Q: What is the target, and where is the site?

A: It is a transcriptional regulator of the MarR family. The site is mostly helical, with a few loop residues, and mixes hydrophobic, polar and charged side chains.

Q: Here is the target: MDEMSFKKELLELTRDINMKFTTLLTKFYQPLGITAVQALILSELCEHGEKKISDLGKNLNMTNSNVSVICQRLEKNGFLNRIRDIEDQRIVKVKVTNKSLDIQENISSSIFDNYFENMTSEKLQDMEDIIEGLEKLNKLLTYIDCK

And here is the starting design, an 88-residue minibinder: SLISLLLKNFLESAILELSDDDDNEDNFESVAREAFGGVDDEEAIEDFRLFPSSQRGGRGKESILQQLISYNIKAFKELLRLYRRSRR

Folding the sequences together gives this model.
Amino acid sequence: MDEMSFKKELLELTRDINMKFTTLLTKFYQPLGITAVQALILSELCEHGEKKISDLGKNLNMTNSNVSVICQRLEKNGFLNRIRDIEDQRIVKVKVTNKSLDIQENISSSIFDNYFENMTSEKLQDMEDIIEGLEKLNKLLTYIDCK
Amino acid sequence: SLISLLLKNFLESAILELSDDDDNEDNFESVAREAFGGVDDEEAIEDFRLFPSSQRGGRGKESILQQLISYNIKAFKELLRLYRRSRR
């Protein structure tokens, strides 16, 4: 296998996995009125508390403009509030509302049972190992790309 | 080992990808529109386009491959979190 074919196959596999995860998240969150990308933002805020838009962008590898656009939609729909910092009004933070906390606290398991019905503790460990491997790979890619 | 071989070849491919930034974004947008289908999915498609894994490289430091991997890590972690919450 030449280098060009390997690179193309790896990129195509990664894209295929990307679409599969997006489809699964969309199916889960669509009845709740939340897109897959919105769910990732809300989950980060629910887990770690309020964040600056700039820190959220860093954490999600998104531009501040893109995060701001998505957060404006989330605010319009009542999922988060934008908070201007008292000491530095250039800093905008976002914090989830009680609506978002209620969704996270009352997540129904029935939808996921259809997708994870045969999941065992051994398969759960495999998922954790895959995440760890992907994190190591991404760190290695960052090292190579670092100037 | 197989992992070591894949990693070596992957590193060389990532370097080539930086120098060969071609237009693969059309496939993402087409697949996203088909997957989201229906009238009420326009917000989902637009939010997906704004996420870095769906954009052509601009002035970003990460390659398209790194962006896709980063999204996959976050999505996989979210799915795992939802699974654990539903079981416990």

How do they fit together?

A: The starting design has no reliable placement on the target. All structures and binding effects here are predictions and may be mistaken. Each trial is compared with the current lead, the best design so far.

Q: What comes of Q66E with Y83F, both in the binder's helix 4?

A: The pair ranks about the same and is not kept. One adds a negative charge and the other removes a hydroxyl, but the binder's placement stays uncertain.

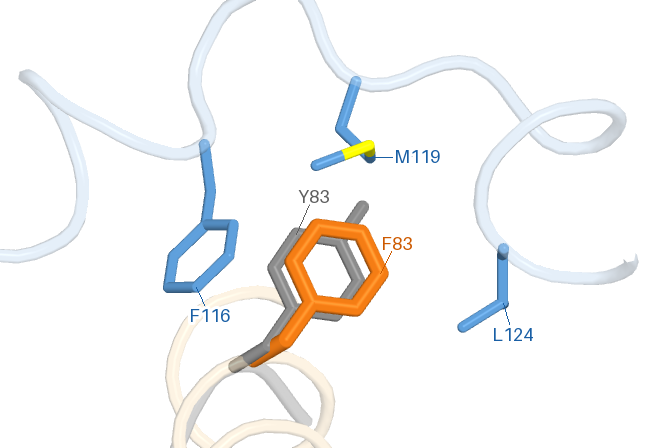
Y83F with target F116, M119 and L124, showing the old side chain in gray, the new one in orange and target residues in blue. Each close-up shows one of several predicted models, with close polar atoms joined by dashes; some don't hold up in repeat predictions, and the text doesn't count them.

Q: And E17A in helix 1 with R81S in helix 4?

A: This ranks worse and is dropped. Both trade long charged side chains for small ones, but with no dependable pose, contacts cannot explain the decline.

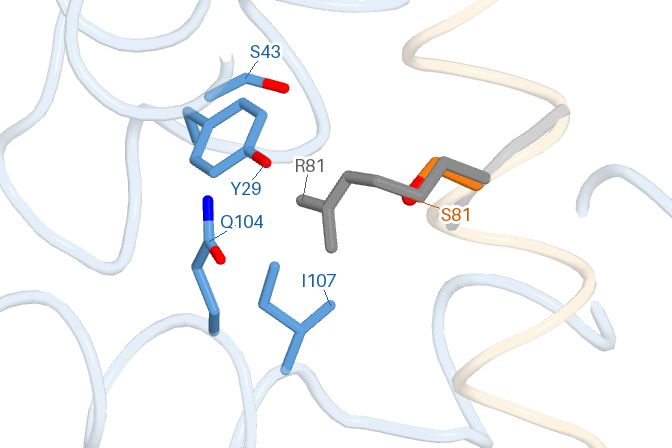
R81S with target Y29, S43, Q104 and I107.

Q: How about E17S with P52N in helix 3?

A: The ranking hardly moves, so the starting design stays. Small polar residues replace a glutamate and a rigid proline, and no clear pose emerges.

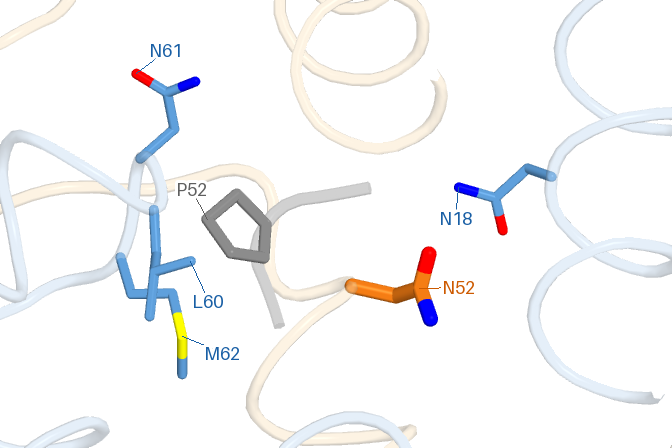
P52N with target N18, L60, N61 and M62.

Q: What about L6G, A14L and E17M in helix 1, plus D20L in a loop?

A: They rank level with the current lead and are set aside. The stretch becomes more hydrophobic overall, yet finds no definite place on the target.

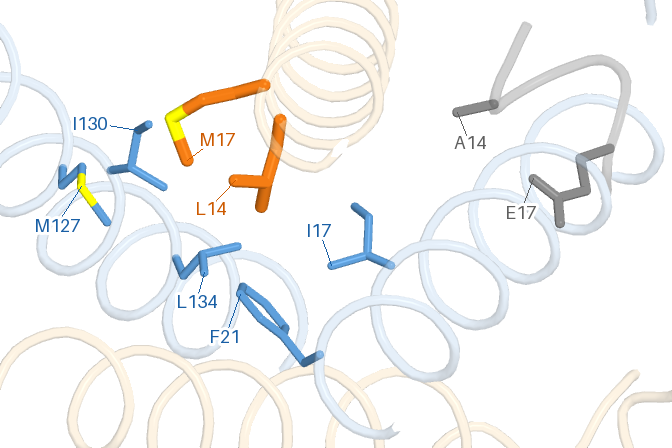
A14L and E17M with target I17, F21, M127, I130 and L134, the old binder laid onto the new pose.

Q: What does F10Q do in helix 1?

A: It ranks about the same and is not carried forward. The phenylalanine has no trustworthy placement, and the polar glutamine makes no lasting contact with the target.

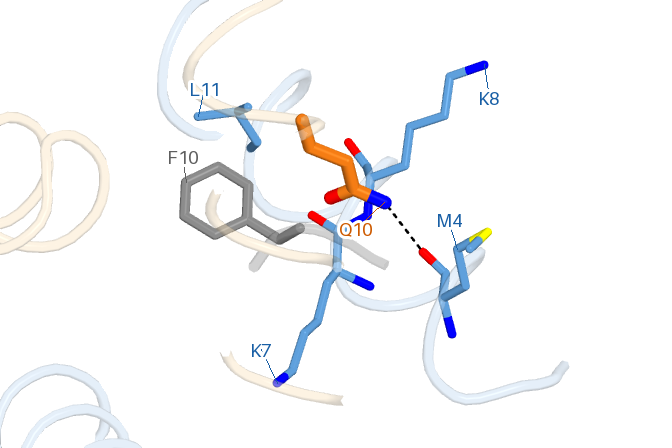
F10Q with target M4, K7, K8 and L11, the old binder laid onto the new pose.

Q: And Q66K?

A: Predicted binding is essentially unchanged, and the binder keeps Q66. A positive charge here leaves the pose unresolved, as the earlier negative charge does.

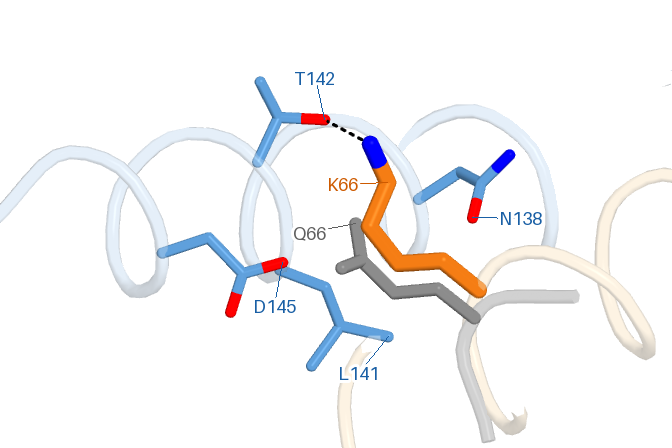
Q66K with target N138, L141, T142 and D145.

Q: How does N72Y in helix 4 fare?

A: It ranks better and becomes the current lead. The binder now has a credible pose, in which Y72 hydrogen-bonds to the side chain and backbone of target N18 and rests against N18, F21 and T22. Tyrosine reaches farther than asparagine and pairs a broad ring with a hydroxyl, which plausibly helps settle this design on a partly polar, partly aromatic patch.

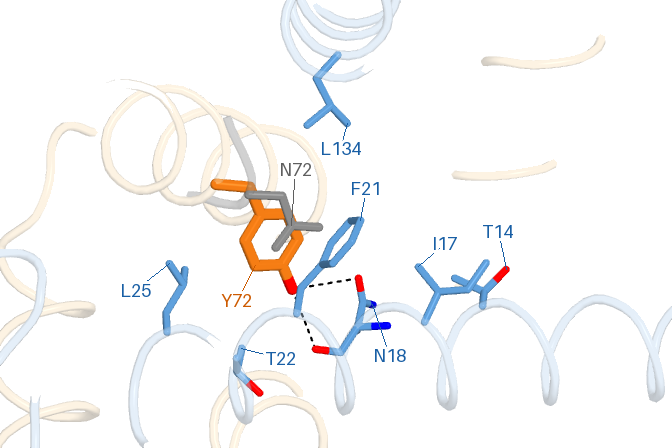
N72Y with target T14, I17, N18, F21 and T22.

Q: What of A35D in helix 2, E43L and F51L in helix 3, and K74Q in helix 4?

A: This is expected to be a weaker binder and is discarded. In the current lead, the A35 backbone hydrogen-bonds to target T22, and E43 to target Q38. Binder F51 lies against target V37 and L40, and binder K74 also meets L40. The variant loses its reliable pose. Leucine cannot replace glutamate's side-chain hydrogen bond, which may contribute, but no substitution is tested alone.

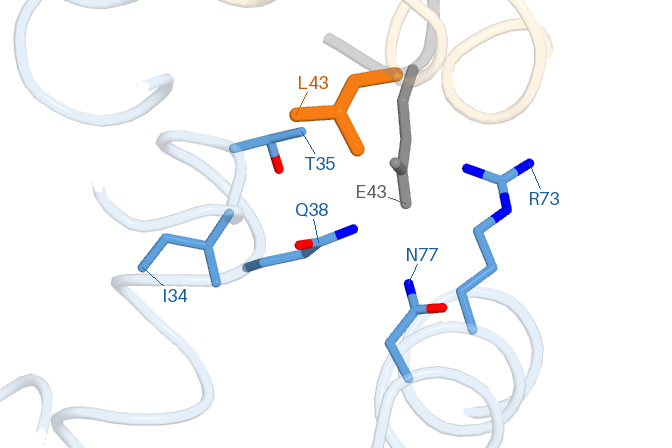
E43L with target T35, Q38 and R73, the variant laid onto the earlier design's pose.

Q: And K74M by itself?

A: It ranks about the same, so K74 stays. Methionine sits against target L40 as lysine does, suggesting that this contact uses the nonpolar stem more than the charge. Elsewhere, binder L11 gains packing with target L141, but binder E17 loses its salt bridge to target K7, and binder E62 nears the like-charged target D145.

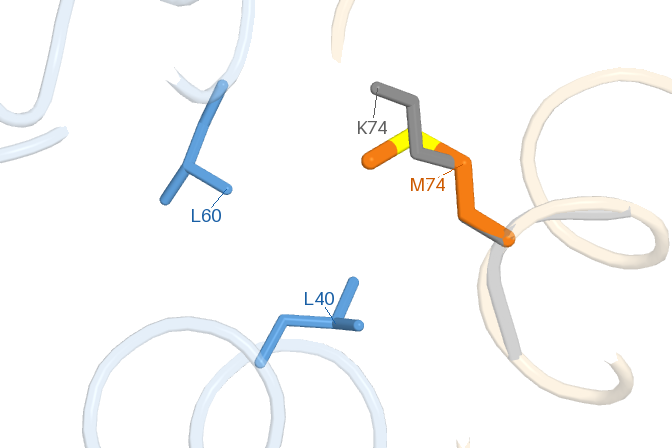
K74M with target L40 and L60.

Q: What happens with L18W in helix 1, D47N and Q55L in helix 3, and Y72H?

A: The set ranks level with the current lead and is not adopted. Binder D47 hydrogen-bonds to target T35 and Q38 and forms a salt bridge with R73, whereas neutral asparagine only grazes that area. Binder H72 retains a hydrogen bond to target N18 and packing with F21, while binder positions 18 and 55 lose faint contacts. The pose shifts, bringing binder L2 onto target I111 and binder I3 onto target Q104 and I107, perhaps offsetting the losses.

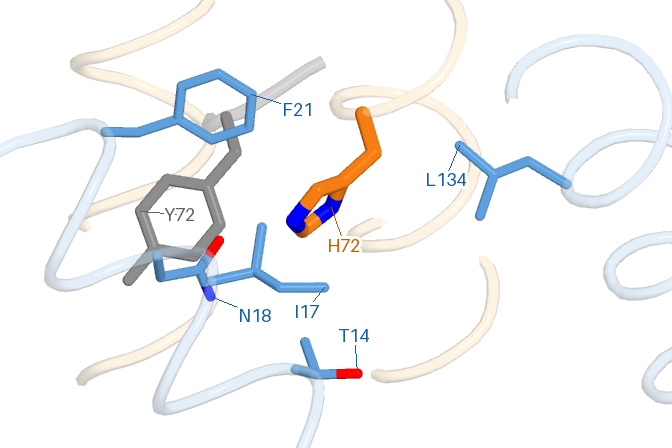
Y72H with target T14, I17, N18 and F21, the old binder laid onto the new pose.

Q: What about I15Y in helix 1?

A: The ranking holds steady, and I15 remains. Neither side chain engages the target consistently, so the ring probably has little to offer, though some contacts change elsewhere.

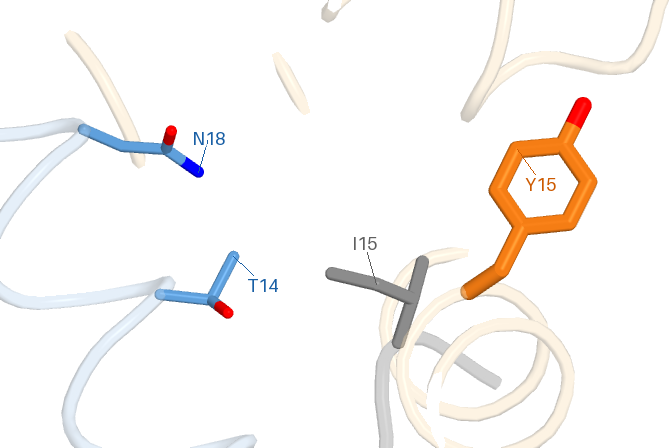
I15Y with target T14 and N18.

Q: And E46D in helix 3?

A: It ranks about the same and is not kept. Glutamate forms a salt bridge with target R73, which the shorter aspartate only brushes. Either that bridge matters little, or new packing elsewhere, such as binder Y72 on target L25, compensates.

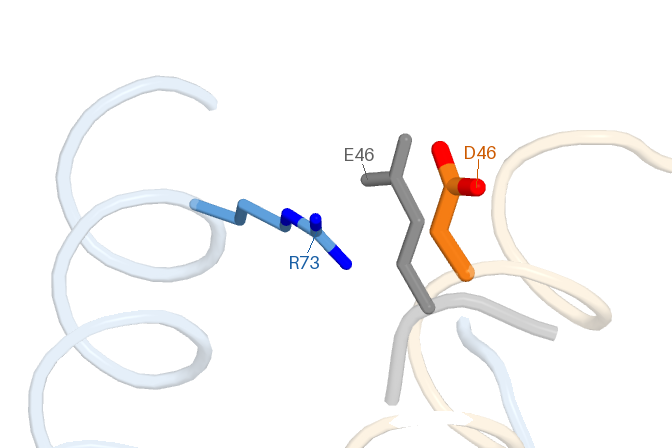
E46D with target R73.

Q: How does L79M in helix 4 do?

A: It is expected to be a stronger binder and takes over as the current lead. Leucine nestles against target L25, F28 and Y29. Methionine keeps those partners, reaches target F116 and adds a hydrogen bond from its backbone to Y29. Its longer, flexible side chain may fit this aromatic cluster better. Other contacts change too: binder K74 gains a hydrogen bond to the target L60 backbone, and binder L82 leaves target F112.

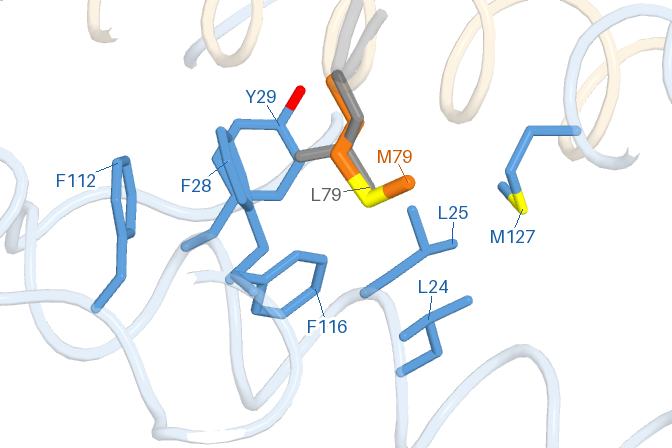
L79M with target L25, F28, Y29 and F116.

Q: What comes of L18F with P52Q?

A: The pair ranks better, and both are carried forward. The old residues only skim the target and the new ones make no steady contact, so their own contacts do not explain the gain. The pose shifts, with binder S1 now hydrogen-bonding to target E47 and binder L11 leaving target L137. Replacing proline could let helix 3 adjust, but the trial does not separate the substitutions.

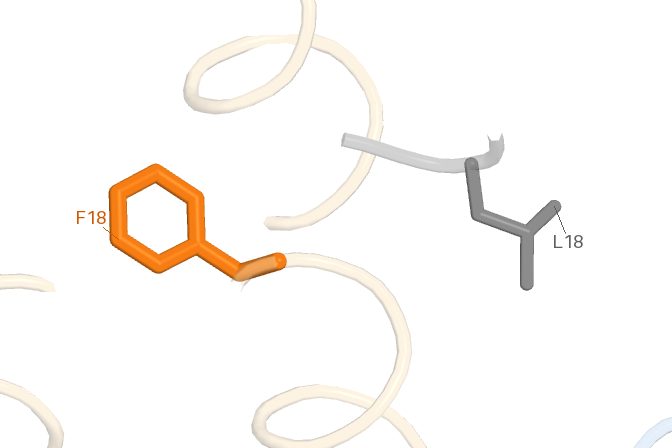
L18F, with the old binder laid onto the new pose and no target residue near enough to draw.

Q: And F10R with S13K, both in helix 1?

A: This ranks far worse and is dropped. Binder F10 lies against target T22 and A36, and binder S13 hydrogen-bonds to target N18. In the variant the pose moves: the arginine merely grazes target M1 and F6, the lysine forms a salt bridge with target E3, and binder S1 loses target E47. Long, positive side chains seem ill suited to the original spots, though either substitution could be responsible.

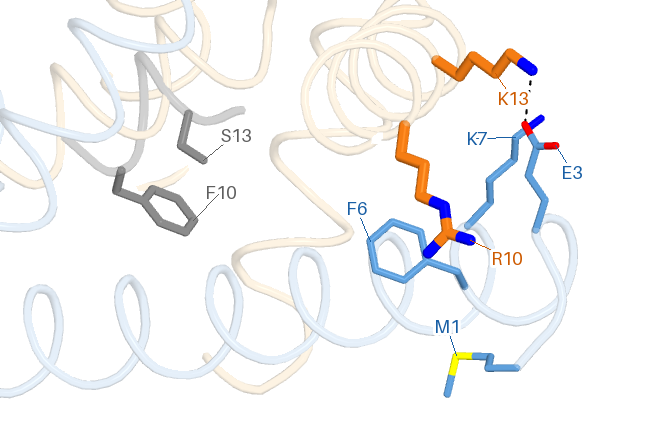
F10R and S13K with target M1, E3, F6 and K7, the old binder laid onto the new pose.

Q: What about S4T in helix 1, F36L in helix 2, and Y72Q and Y83F in helix 4?

A: Together they rank better and give the new current lead. Binder T4 keeps serine's hydrogen bonds to target S43 and swaps target E44 for E47. Binder L36 gives up phenylalanine's packing with target L25, T26, T35 and A36. Binder Q72 loses the ring's packing but still hydrogen-bonds to target N18, and binder F83 covers target F116, M119 and L124 as tyrosine does. With contacts mostly lost, the gain has no obvious explanation, and no single substitution can take the credit.

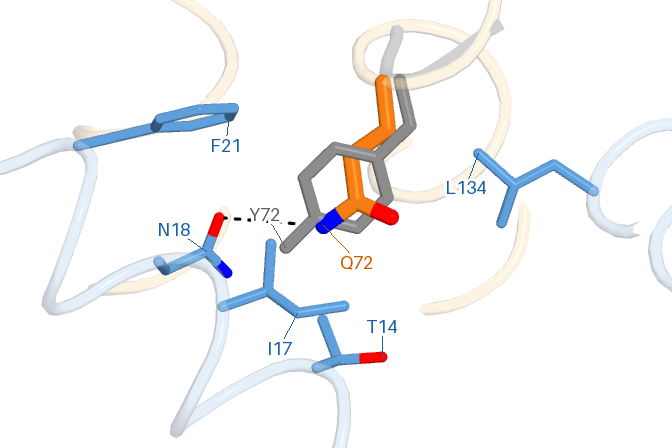
Y72Q with target T14, I17, N18 and F21.

Q: What does the reversal Q72Y do?

A: It ranks about the same, so Q72 stays. Tyrosine exchanges the hydrogen bond to target N18 for packing against I17 and F21. Either interaction appears to serve in this design, which suggests that the previous gain comes from the other substitutions.

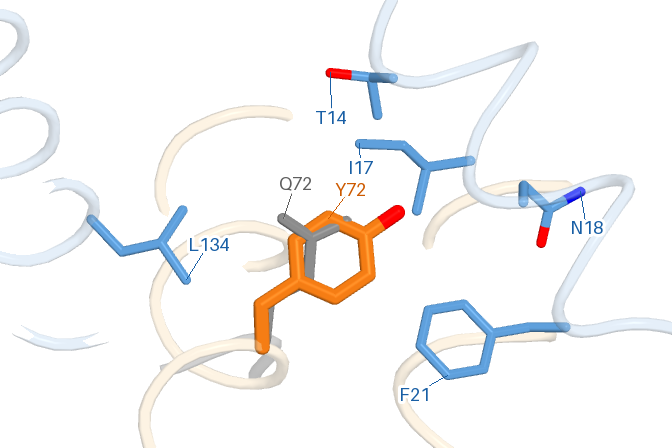
Q72Y with target T14, I17, N18 and F21.

Q: And S53K in helix 3 with I69V, L80K and F83N in helix 4?

A: Predicted binding stays much the same, and none is kept. Binder position 53 loses a glancing contact with target N66. Valine keeps isoleucine's contacts with target L137 and N138 and adds L134, while asparagine meets the same residues as phenylalanine. Binder K80 turns packing on target E128 into a salt bridge, but binder R84 loses its own bridge to E128, so the changes may cancel.

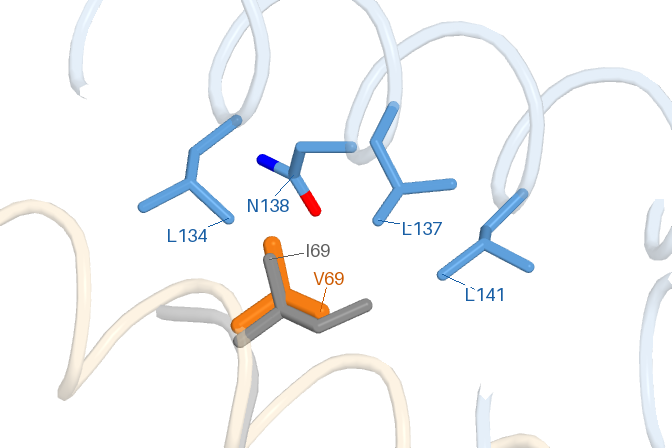
I69V with target L134, L137, N138 and L141.

Q: Which design is best overall?

A: The one carrying S4T, L18F, F36L, P52Q, N72Q, L79M and Y83F. It ranks far better than the start, and its interface is predicted with confidence.

Its sequence is: SLITLLLKNFLESAILEFSDDDDNEDNFESVAREALGGVDDEEAIEDFRLFQSSQRGGRGKESILQQLISYQIKAFKEMLRLFRRSRR

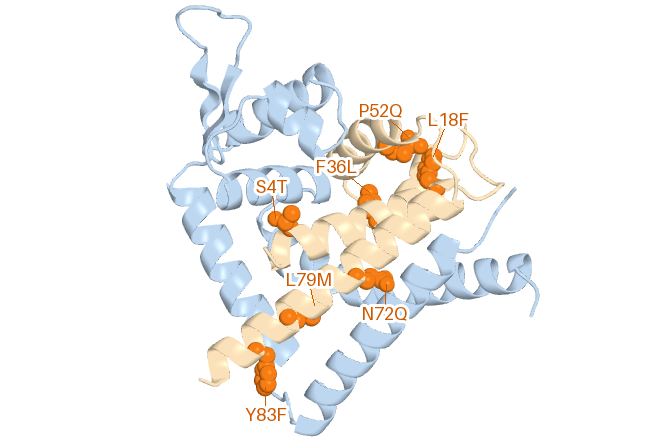
The whole final complex, with the target pale blue, the binder pale orange and side chains that differ from the start as orange spheres.

Q: What does this target want from a binder?

A: The predictions favor hydrophobic packing edged with polar contacts, carried by binder helices 1, 3 and 4, although many of these positions are never varied alone.

In helix 1, nonpolar I3, L7, F10 and L11 cover a surface including target Y29, A36 and L40. A small hydroxyl side chain at binder position 4 meets target S43 and E47, and another at 13 meets target N18.

In helix 3, acidic E43 and D47 face target T35, Q38 and R73, while binder F51 rests on target V37 and M62.

In helix 4, I69, I73 and F76 lie along target I131, L134 and L137, and binder K77 and R84 pair with target E135 and E128. Methionine is favored over leucine at 79, where it ends up among target F21, Y115, F116 and M127, with binder F83 also on F116. Position 72 accepts glutamine or tyrosine beside target N18 and F21.

The predictions argue most against placing long positive side chains at binder positions 10 and 13 together. They also disfavor combining A35D, E43L, F51L and K74Q, and, in the starting design, E17A with R81S. A new salt bridge need not improve predicted binding when other contacts are lost, so each substitution is best judged across the whole interface.